# A nanobody on the strands of a PqqD family chaperone

The surface this nanobody covers is a patch of β-strands and an adjoining loop, with exposed hydrophobic side chains flanked by acidic residues and arginines. It belongs to a PqqD family chaperone from Actinomycetes, a protein involved in lasso peptide biosynthesis. All structures and binding effects described here are computed, not measured.

Target sequence: MMLALPREVVLTETESGAVLLNERDGRFWRLNGSGTVALRLLLEGRTPQEAAERLSGGERFRERALADVRGLVDALRAAGLVVVR

Starting nanobody: EVQLLESGGGEVQPGGSLRLSCAASGFTISSYYMSWYRQAPGKQREWVSVIMSDGSTRYAESVKGRFTISRDNAKNTLYLQMSSLRAEDTAVYYCAKHDFPDGGHSYIYWGQGTLVTVKP

Modelled complex:
Amino acid sequence: MMLALPREVVLTETESGAVLLNERDGRFWRLNGSGTVALRLLLEGRTPQEAAERLSGGERFRERALADVRGLVDALRAAGLVVVR
Amino acid sequence: EVQLLESGGGEVQPGGSLRLSCAASGFTISSYYMSWYRQAPGKQREWVSVIMSDGSTRYAESVKGRFTISRDNAKNTLYLQMSSLRAEDTAVYYCAKHDFPDGGHSYIYWGQGTLVTVKP
Repeated sequence: MMLALPREVVLTETESGAVLLNERDGRFWRLNGSGTVALRLLLEGRTPQEAAERLSGGERFRERALADVRGLVDALRAAGLVVVR
Repeated sequence: EVQLLESGGGEVQPGGSLRLSCAASGFTISSYYMSWYRQAPGKQREWVSVIMSDGSTRYAESVKGRFTISRDNAKNTLYLQMSSLRAEDTAVYYCAKHDFPDGGHSYIYWGQGTLVTVKP
């Protein structure tokens, strides 16, 4: 999976995470710290599995982390804030 | 209670300048993302500019280089300096505060708006 930001979408990192701004409609989407790490890894070309492994720190929580990463991707795609290339 | 009160709108000739103000109360503007939007007759409200909590700014392409967003934190007031105004800049201009509750989406608190008319 290769995730990218649309041309009109800007990612700004903050002390507590990040925000995505859609410059076409002026809407923001806020990410917490774990969501920011996940998105950054995916934008760098890592897989959802790799992002989940980084976030979970171990197998016990890996399935939950993977579901959260996939859910985040789905939500951001639905909001027009990321695209798959 | 969050309140946003815009002022400074009026009639202006093409090429002219105007400064909009937004007096904020009920919150500290430097802690939030603050934006200007505008709505021309018969059109959807469109984003114009944002100043982020760290002071960084962004602009819609249609106003880049002509409009400047700024704030005075001591007065808790947001500004939009408009220059090189054109007929298509005619709109009601709205001050907006962005709130970020859990769940990702920002929610926008709107001011009442101030009318800018650029005469043809």

Numbering runs sequentially along each chain, without an antibody scheme. At the start, binder Y33, V50, H98 and F100 gather around target F28. Framework residues Y37 and W47 meet the target around G26, and binder R58 pairs with target E23. The CDR3 backbone hydrogen bonds to the target strand carrying F28 and R30.

## Step 1: F100Y and G104L

In CDR3, F100 rests against target V19, F28 and R30, while G104 shares a backbone hydrogen bond with R30. The double mutant ranks worse, and its placement is uncertain. The added hydroxyl or the bulkier leucine could be responsible.

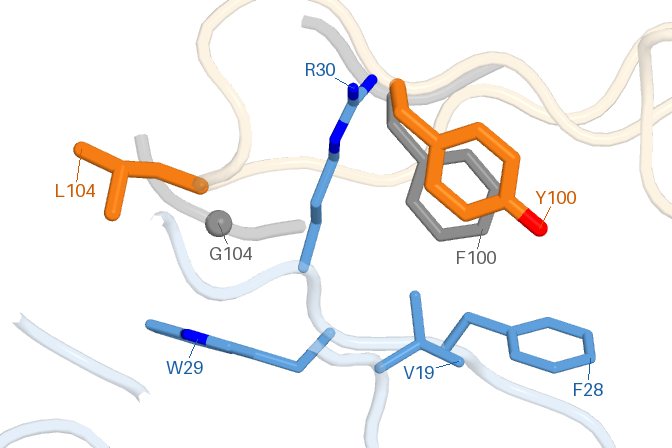
F100Y and G104L overlaid on the earlier pose, with old side chains in gray, new ones in orange, and target V19, F28, W29 and R30 in blue. Only one of the repeated predictions is pictured each time, with dashes for its possible hydrogen bonds; the description keeps to bonds found in a majority of the models.

## Step 2: I29V

Binder I29, in CDR1, has no lasting contact with the target. Trimming it to valine leaves predicted binding about unchanged. The variant's pose is unreliable, so it offers no structural explanation, and the starting design stays.

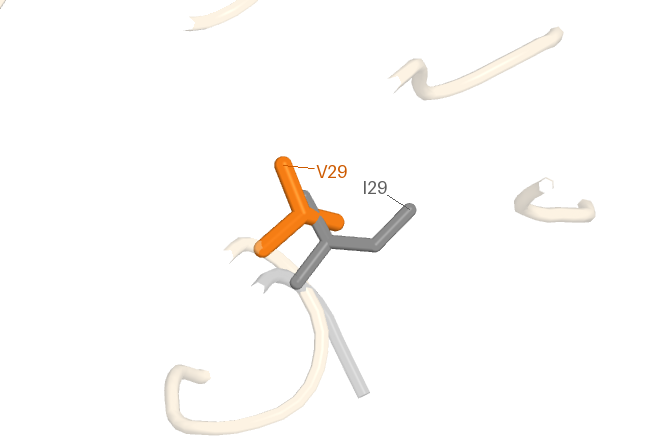
I29V, with no target residue near enough to draw.

## Step 3: H98Y

H98, in CDR3, lies against target F28. With tyrosine here, predicted binding is greatly improved, and this becomes the running best.

Y98 keeps the F28 contact and also reaches target G26, touching it and hydrogen bonding to its backbone. The longer side chain probably lets one residue both pack and satisfy a polar group. Elsewhere, binder Y37 gains a hydrogen bond to the target D25 backbone and binder M52 meets F28, while binder F100 loses target V19.

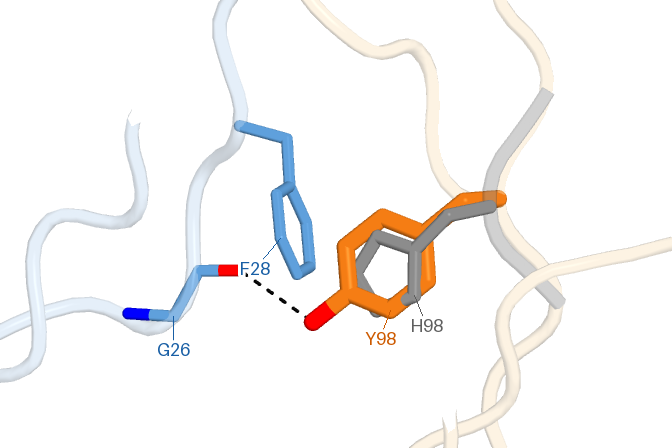
H98Y beside target G26 and F28.

## Step 4: R58G

R58, in CDR2, lies across target V10 and L21 and forms a salt bridge with E23. The glycine variant ranks far worse and cannot be placed reliably. Arginine seems to suit this spot twice over, with a greasy stem for the hydrophobic residues and a positive tip for the acid. Glycine offers neither.

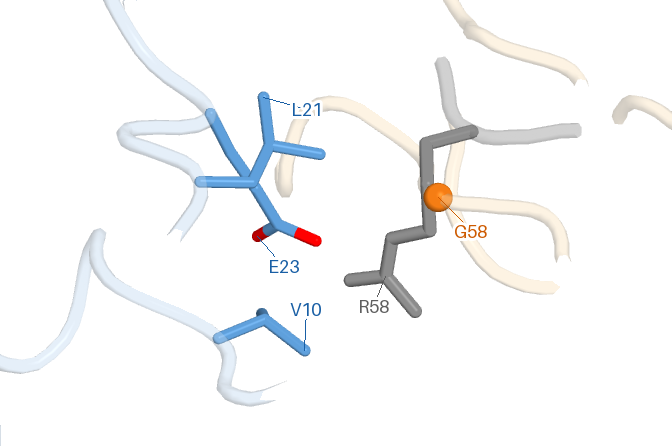
R58G with target V10, L21 and E23.

## Step 5: Y33F and H105A

Y33, in CDR1, contacts target V19 and F28, and H105, in CDR3, leans on target W29. The pair ranks about level with the running best and is not kept. Both new side chains retain those partners, suggesting that neither the hydroxyl nor the imidazole is essential.

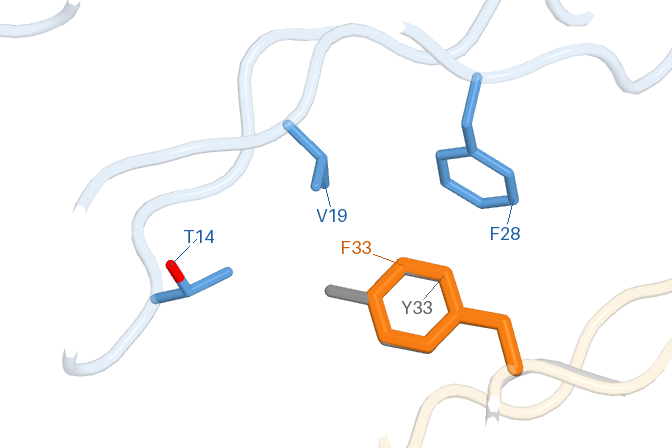
Y33F near target T14, V19 and F28.

## Step 6: Y33R

Arginine now replaces the binder Y33 ring that sits against target V19 and F28. This design is predicted to bind far worse, and no dependable pose emerges. A flexible, charged side chain is probably a poor substitute for a ring on this nonpolar patch.

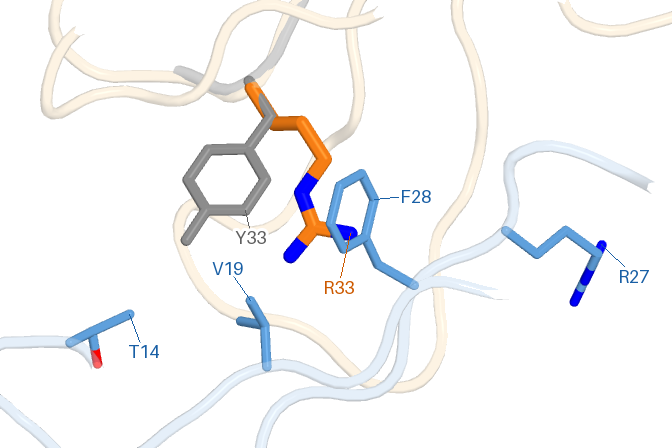
Y33R overlaid on the earlier pose, with target T14, V19, R27 and F28.

## Step 7: Y33F and S106D

Binder Y33 touches target V19 and F28, while S106, in CDR3, touches F28 and hydrogen bonds to its backbone. Together the mutations rank better, and both join H98Y in the running best.

F33 keeps the same partners. D106 preserves serine's interactions and adds packing and a salt bridge with target R27, although binder Y98 no longer packs against target G26. The new charge pair is the likeliest reason for the gain, but this step does not separate the two mutations.

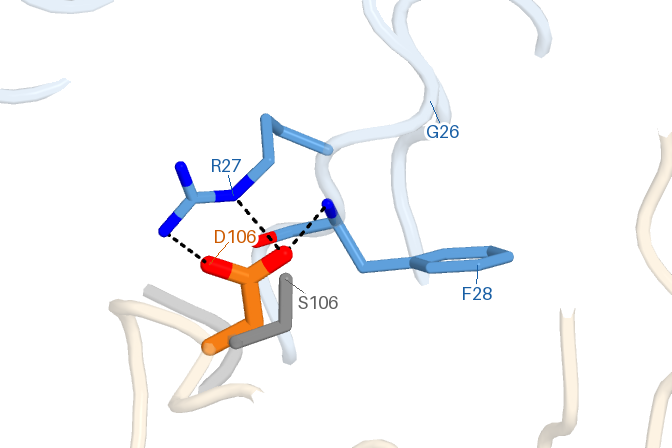
S106D alongside target G26, R27 and F28.

## Step 8: Y98F

Binder Y98 presses on target F28 and hydrogen bonds to the G26 backbone. Removing just its hydroxyl greatly reduces predicted binding. F98 still meets F28, but the hydrogen bond is gone, and new contacts from binder M52 to target T12 and binder D106 to target R27 do not compensate. The hydroxyl appears central to tyrosine's value here.

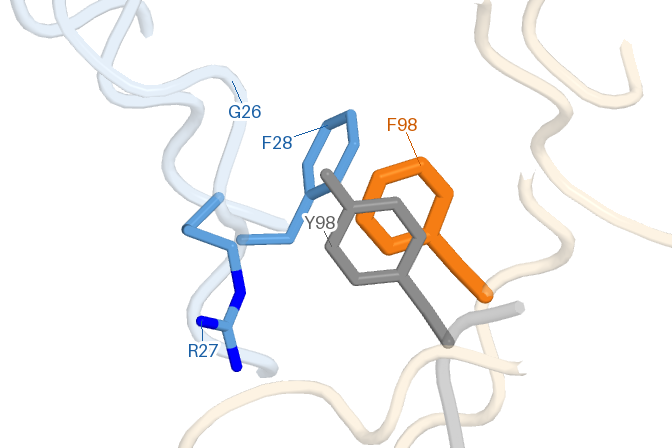
Y98F with target G26, R27 and F28.

## Step 9: D106A

Binder D106 pairs with target R27, packs against R27 and F28, and hydrogen bonds to the F28 backbone. Alanine is far inferior by the score. Of those interactions, only the bond between backbones survives, and binder I108 also loses touch with R27. This supports the idea that the aspartate side chain secures this part of CDR3.

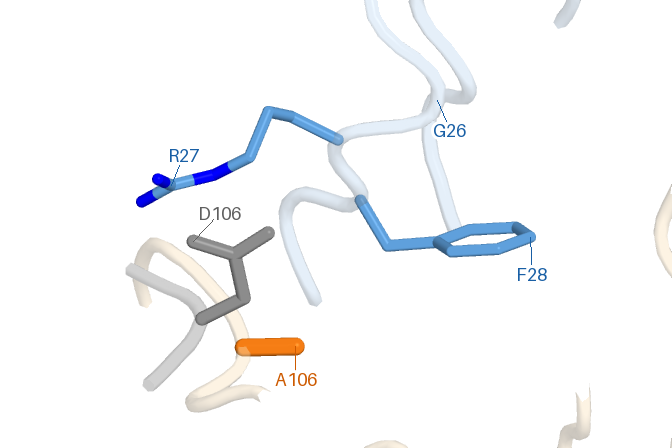
D106A next to target G26, R27 and F28.

## Step 10: H105G and D106A

Binder H105 rests on target W29, and its neighbor D106 engages target R27 and F28. Shrinking both is expected to hurt a great deal. G105 only grazes F28 and W29, and A106 keeps just the backbone bond to F28. Since D106A is very costly alone, it could account for the result without any effect from glycine.

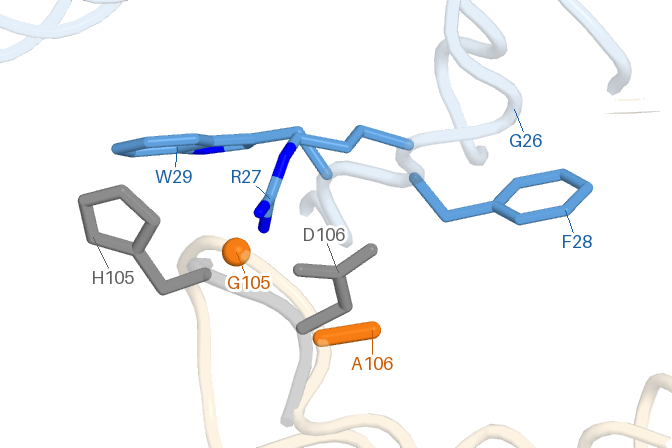
H105G and D106A with target G26, R27, F28 and W29.

## Step 11: I108L

I108, in CDR3, sits against target R27. Predicted binding is essentially unchanged with leucine, so isoleucine stays. L108 makes the same contact, which suggests that the exact branching of this side chain matters little.

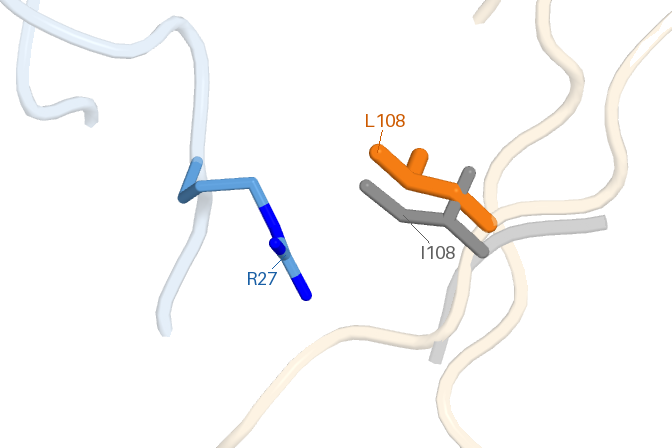
I108L beside target R27.

## Step 12: R58G and Y98T

Binder R58 spans target V10, L21 and E23, while binder Y98 links target G26 and F28. The combination ranks far worse, with no trustworthy placement. R58G already carried a large penalty alone, and threonine is probably too short to reach G26, though its share cannot be separated.

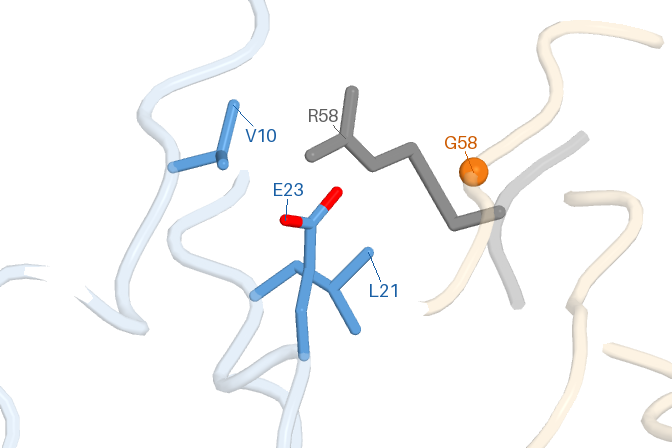
R58G among target V10, L21 and E23.

## Step 13: H105Y and D106I

Binder H105 contacts target W29, and binder D106 holds target R27 and F28. Predicted binding falls steeply when both are replaced, and the pose is unresolved. Isoleucine cannot form a salt bridge, which is a plausible cause. The effect of the larger ring at 105 remains unknown.

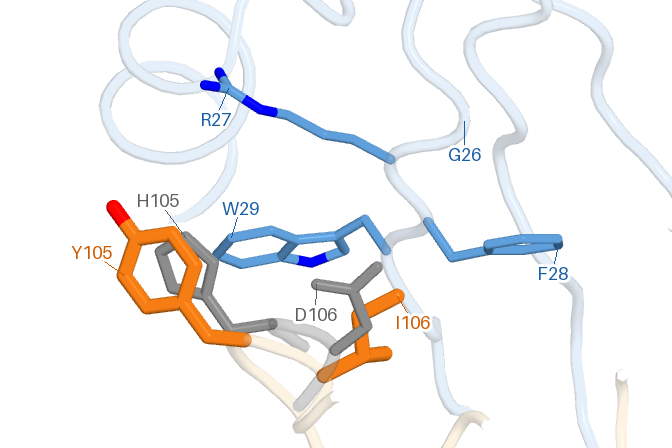
H105Y and D106I near target G26, R27, F28 and W29.

## Step 14: I29V and H105G

Binder I29 has no stable target partner, whereas binder H105 lies on target W29. This variant ranks about the same as the running best and is set aside. V29 stays out of steady contact, and G105 merely brushes target F28 and W29. With D106 in place, the histidine's packing seems dispensable.

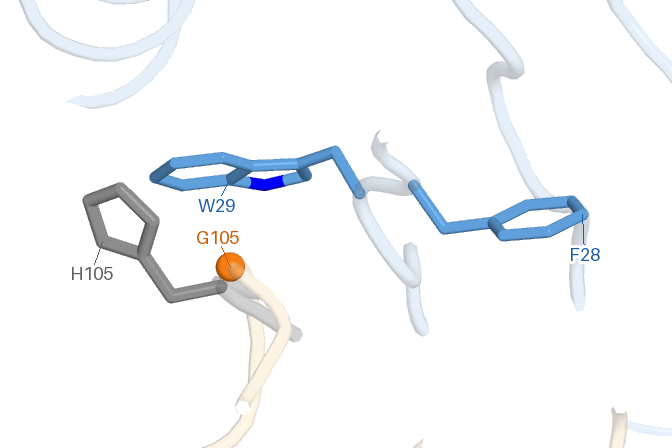
H105G with target F28 and W29.

## Step 15: I29V

The mutation of binder I29, which still lacks a steady target contact, now comes alone on the running best. Predicted binding is again about unchanged, and it is not carried forward. Valine finds no partner either, as fits a conservative change outside the interface.

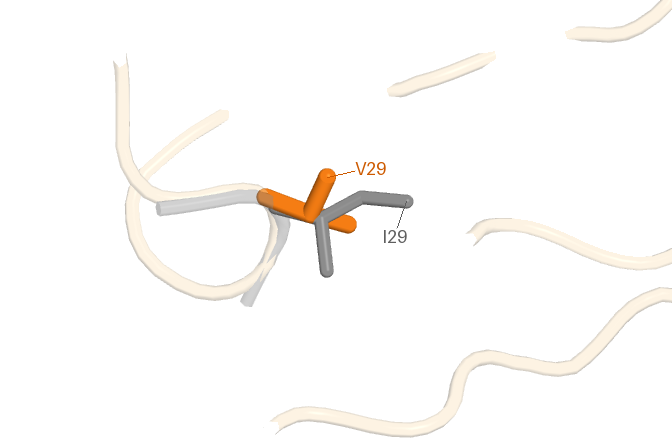
I29V, with no target residue within drawing range.

## Step 16: R58E and F100I

Binder R58 covers target V10 and L21 and pairs with E23, while binder F100 contacts target F28 and R30. The double mutant is far inferior by the score and has no well-defined pose. Glutamate would likely repel E23, and isoleucine may fit less well than a flat ring, but neither effect is isolated.

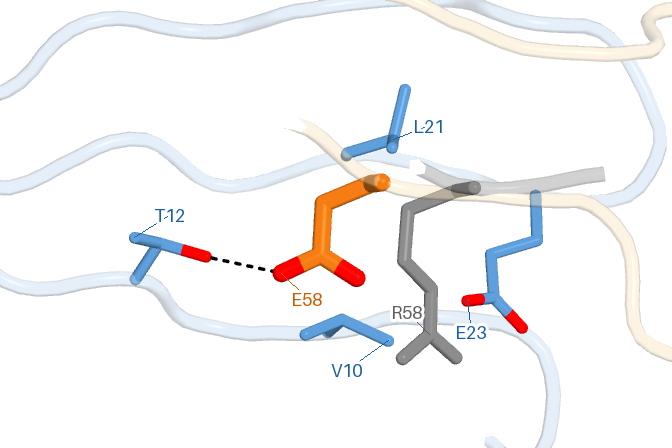
R58E with target V10, T12, L21 and E23.

## Step 17: R58T and H105L

This step changes binder R58, the partner of target V10, L21 and E23, along with binder H105 on target W29. The result is predicted to bind far worse, and its position on the target is unclear. Losing arginine is the stronger suspect, since position 105 has tolerated alanine and glycine, although leucine is untested alone.

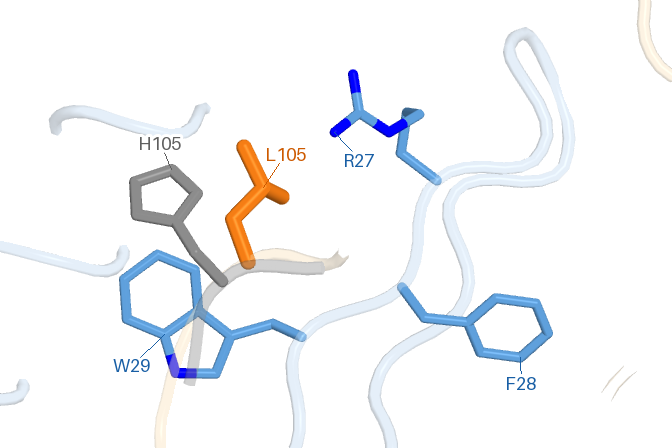
H105L near target R27, F28 and W29.

## Step 18: F100Q and D106Q

Binder F100 lies against target F28 and R30, and binder D106 engages target R27 and F28. Glutamine at both sites sharply reduces predicted binding.

Q100 makes no lasting contact. Q106 still touches F28 and bonds to its backbone, but lacks the salt bridge. Binder V50 and M52 also lose F28, and binder Y37 loses its bond to target G26. Removing the ring and the charge together may loosen the wider interface.

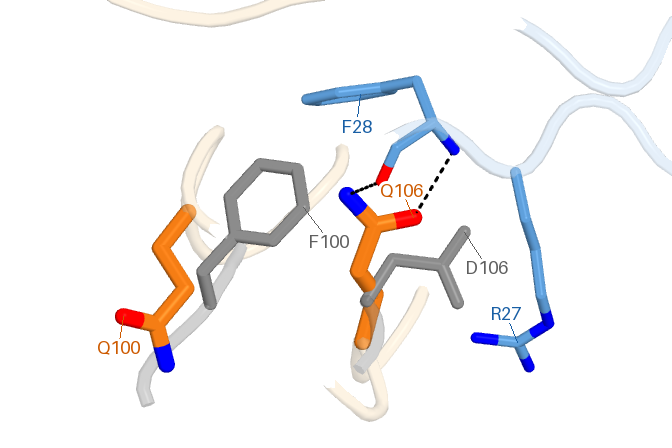
F100Q and D106Q with target R27 and F28, the old binder overlaid on the new pose.

## Step 19: G104E

Binder G104 hydrogen bonds to target R30, backbone to backbone. Glutamate leaves the ranking about where it was and is not adopted. E104 keeps that bond but forms no salt bridge with R30, and binder D106 loses its main-chain bond to target F28. An acid near an arginine apparently brings no automatic benefit.

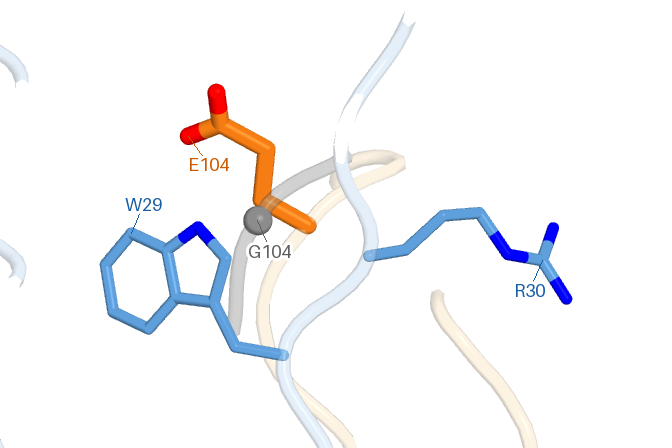
G104E beside target W29 and R30.

## The final design

The best design overall comes from step 7 and carries Y33F, H98Y and S106D. It ranks far better than the start, and its interface is predicted with confidence.

Final nanobody: EVQLLESGGGEVQPGGSLRLSCAASGFTISSYFMSWYRQAPGKQREWVSVIMSDGSTRYAESVKGRFTISRDNAKNTLYLQMSSLRAEDTAVYYCAKYDFPDGGHDYIYWGQGTLVTVKP

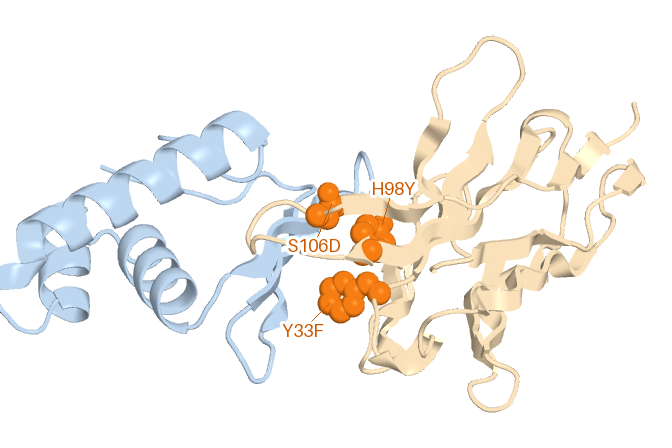
The final complex, with the target in pale blue, the binder in pale orange, and the side chains changed by Y33F, H98Y and S106D as orange spheres.

## What this target wants from a binder

The predictions favor a hydrophobic cluster around target F28, supplied by binder F33, V50, M52, Y98 and F100, with well-placed polar groups at its edges. The clearest preferences are tyrosine at binder position 98 to reach the target G26 backbone, aspartate at 106 to pair with target R27, and arginine at 58 to cover target V10 and L21 while pairing with E23. Binder Y37 and W47 hold the region around target D25 and G26 in the model, though they, like V50 and M52, are never varied.

The predictions also favor an aromatic ring at binder position 33, where arginine is costly. Phenylalanine is the safer choice at 100, although its replacements all come with a second mutation. There is more freedom at 105, and I29V, G104E and I108L are tolerated without gain. For predicted binding, the main things to avoid are removing the hydroxyl at 98, giving up the charge at 58 or 106, and putting a charged side chain against target V19 and F28.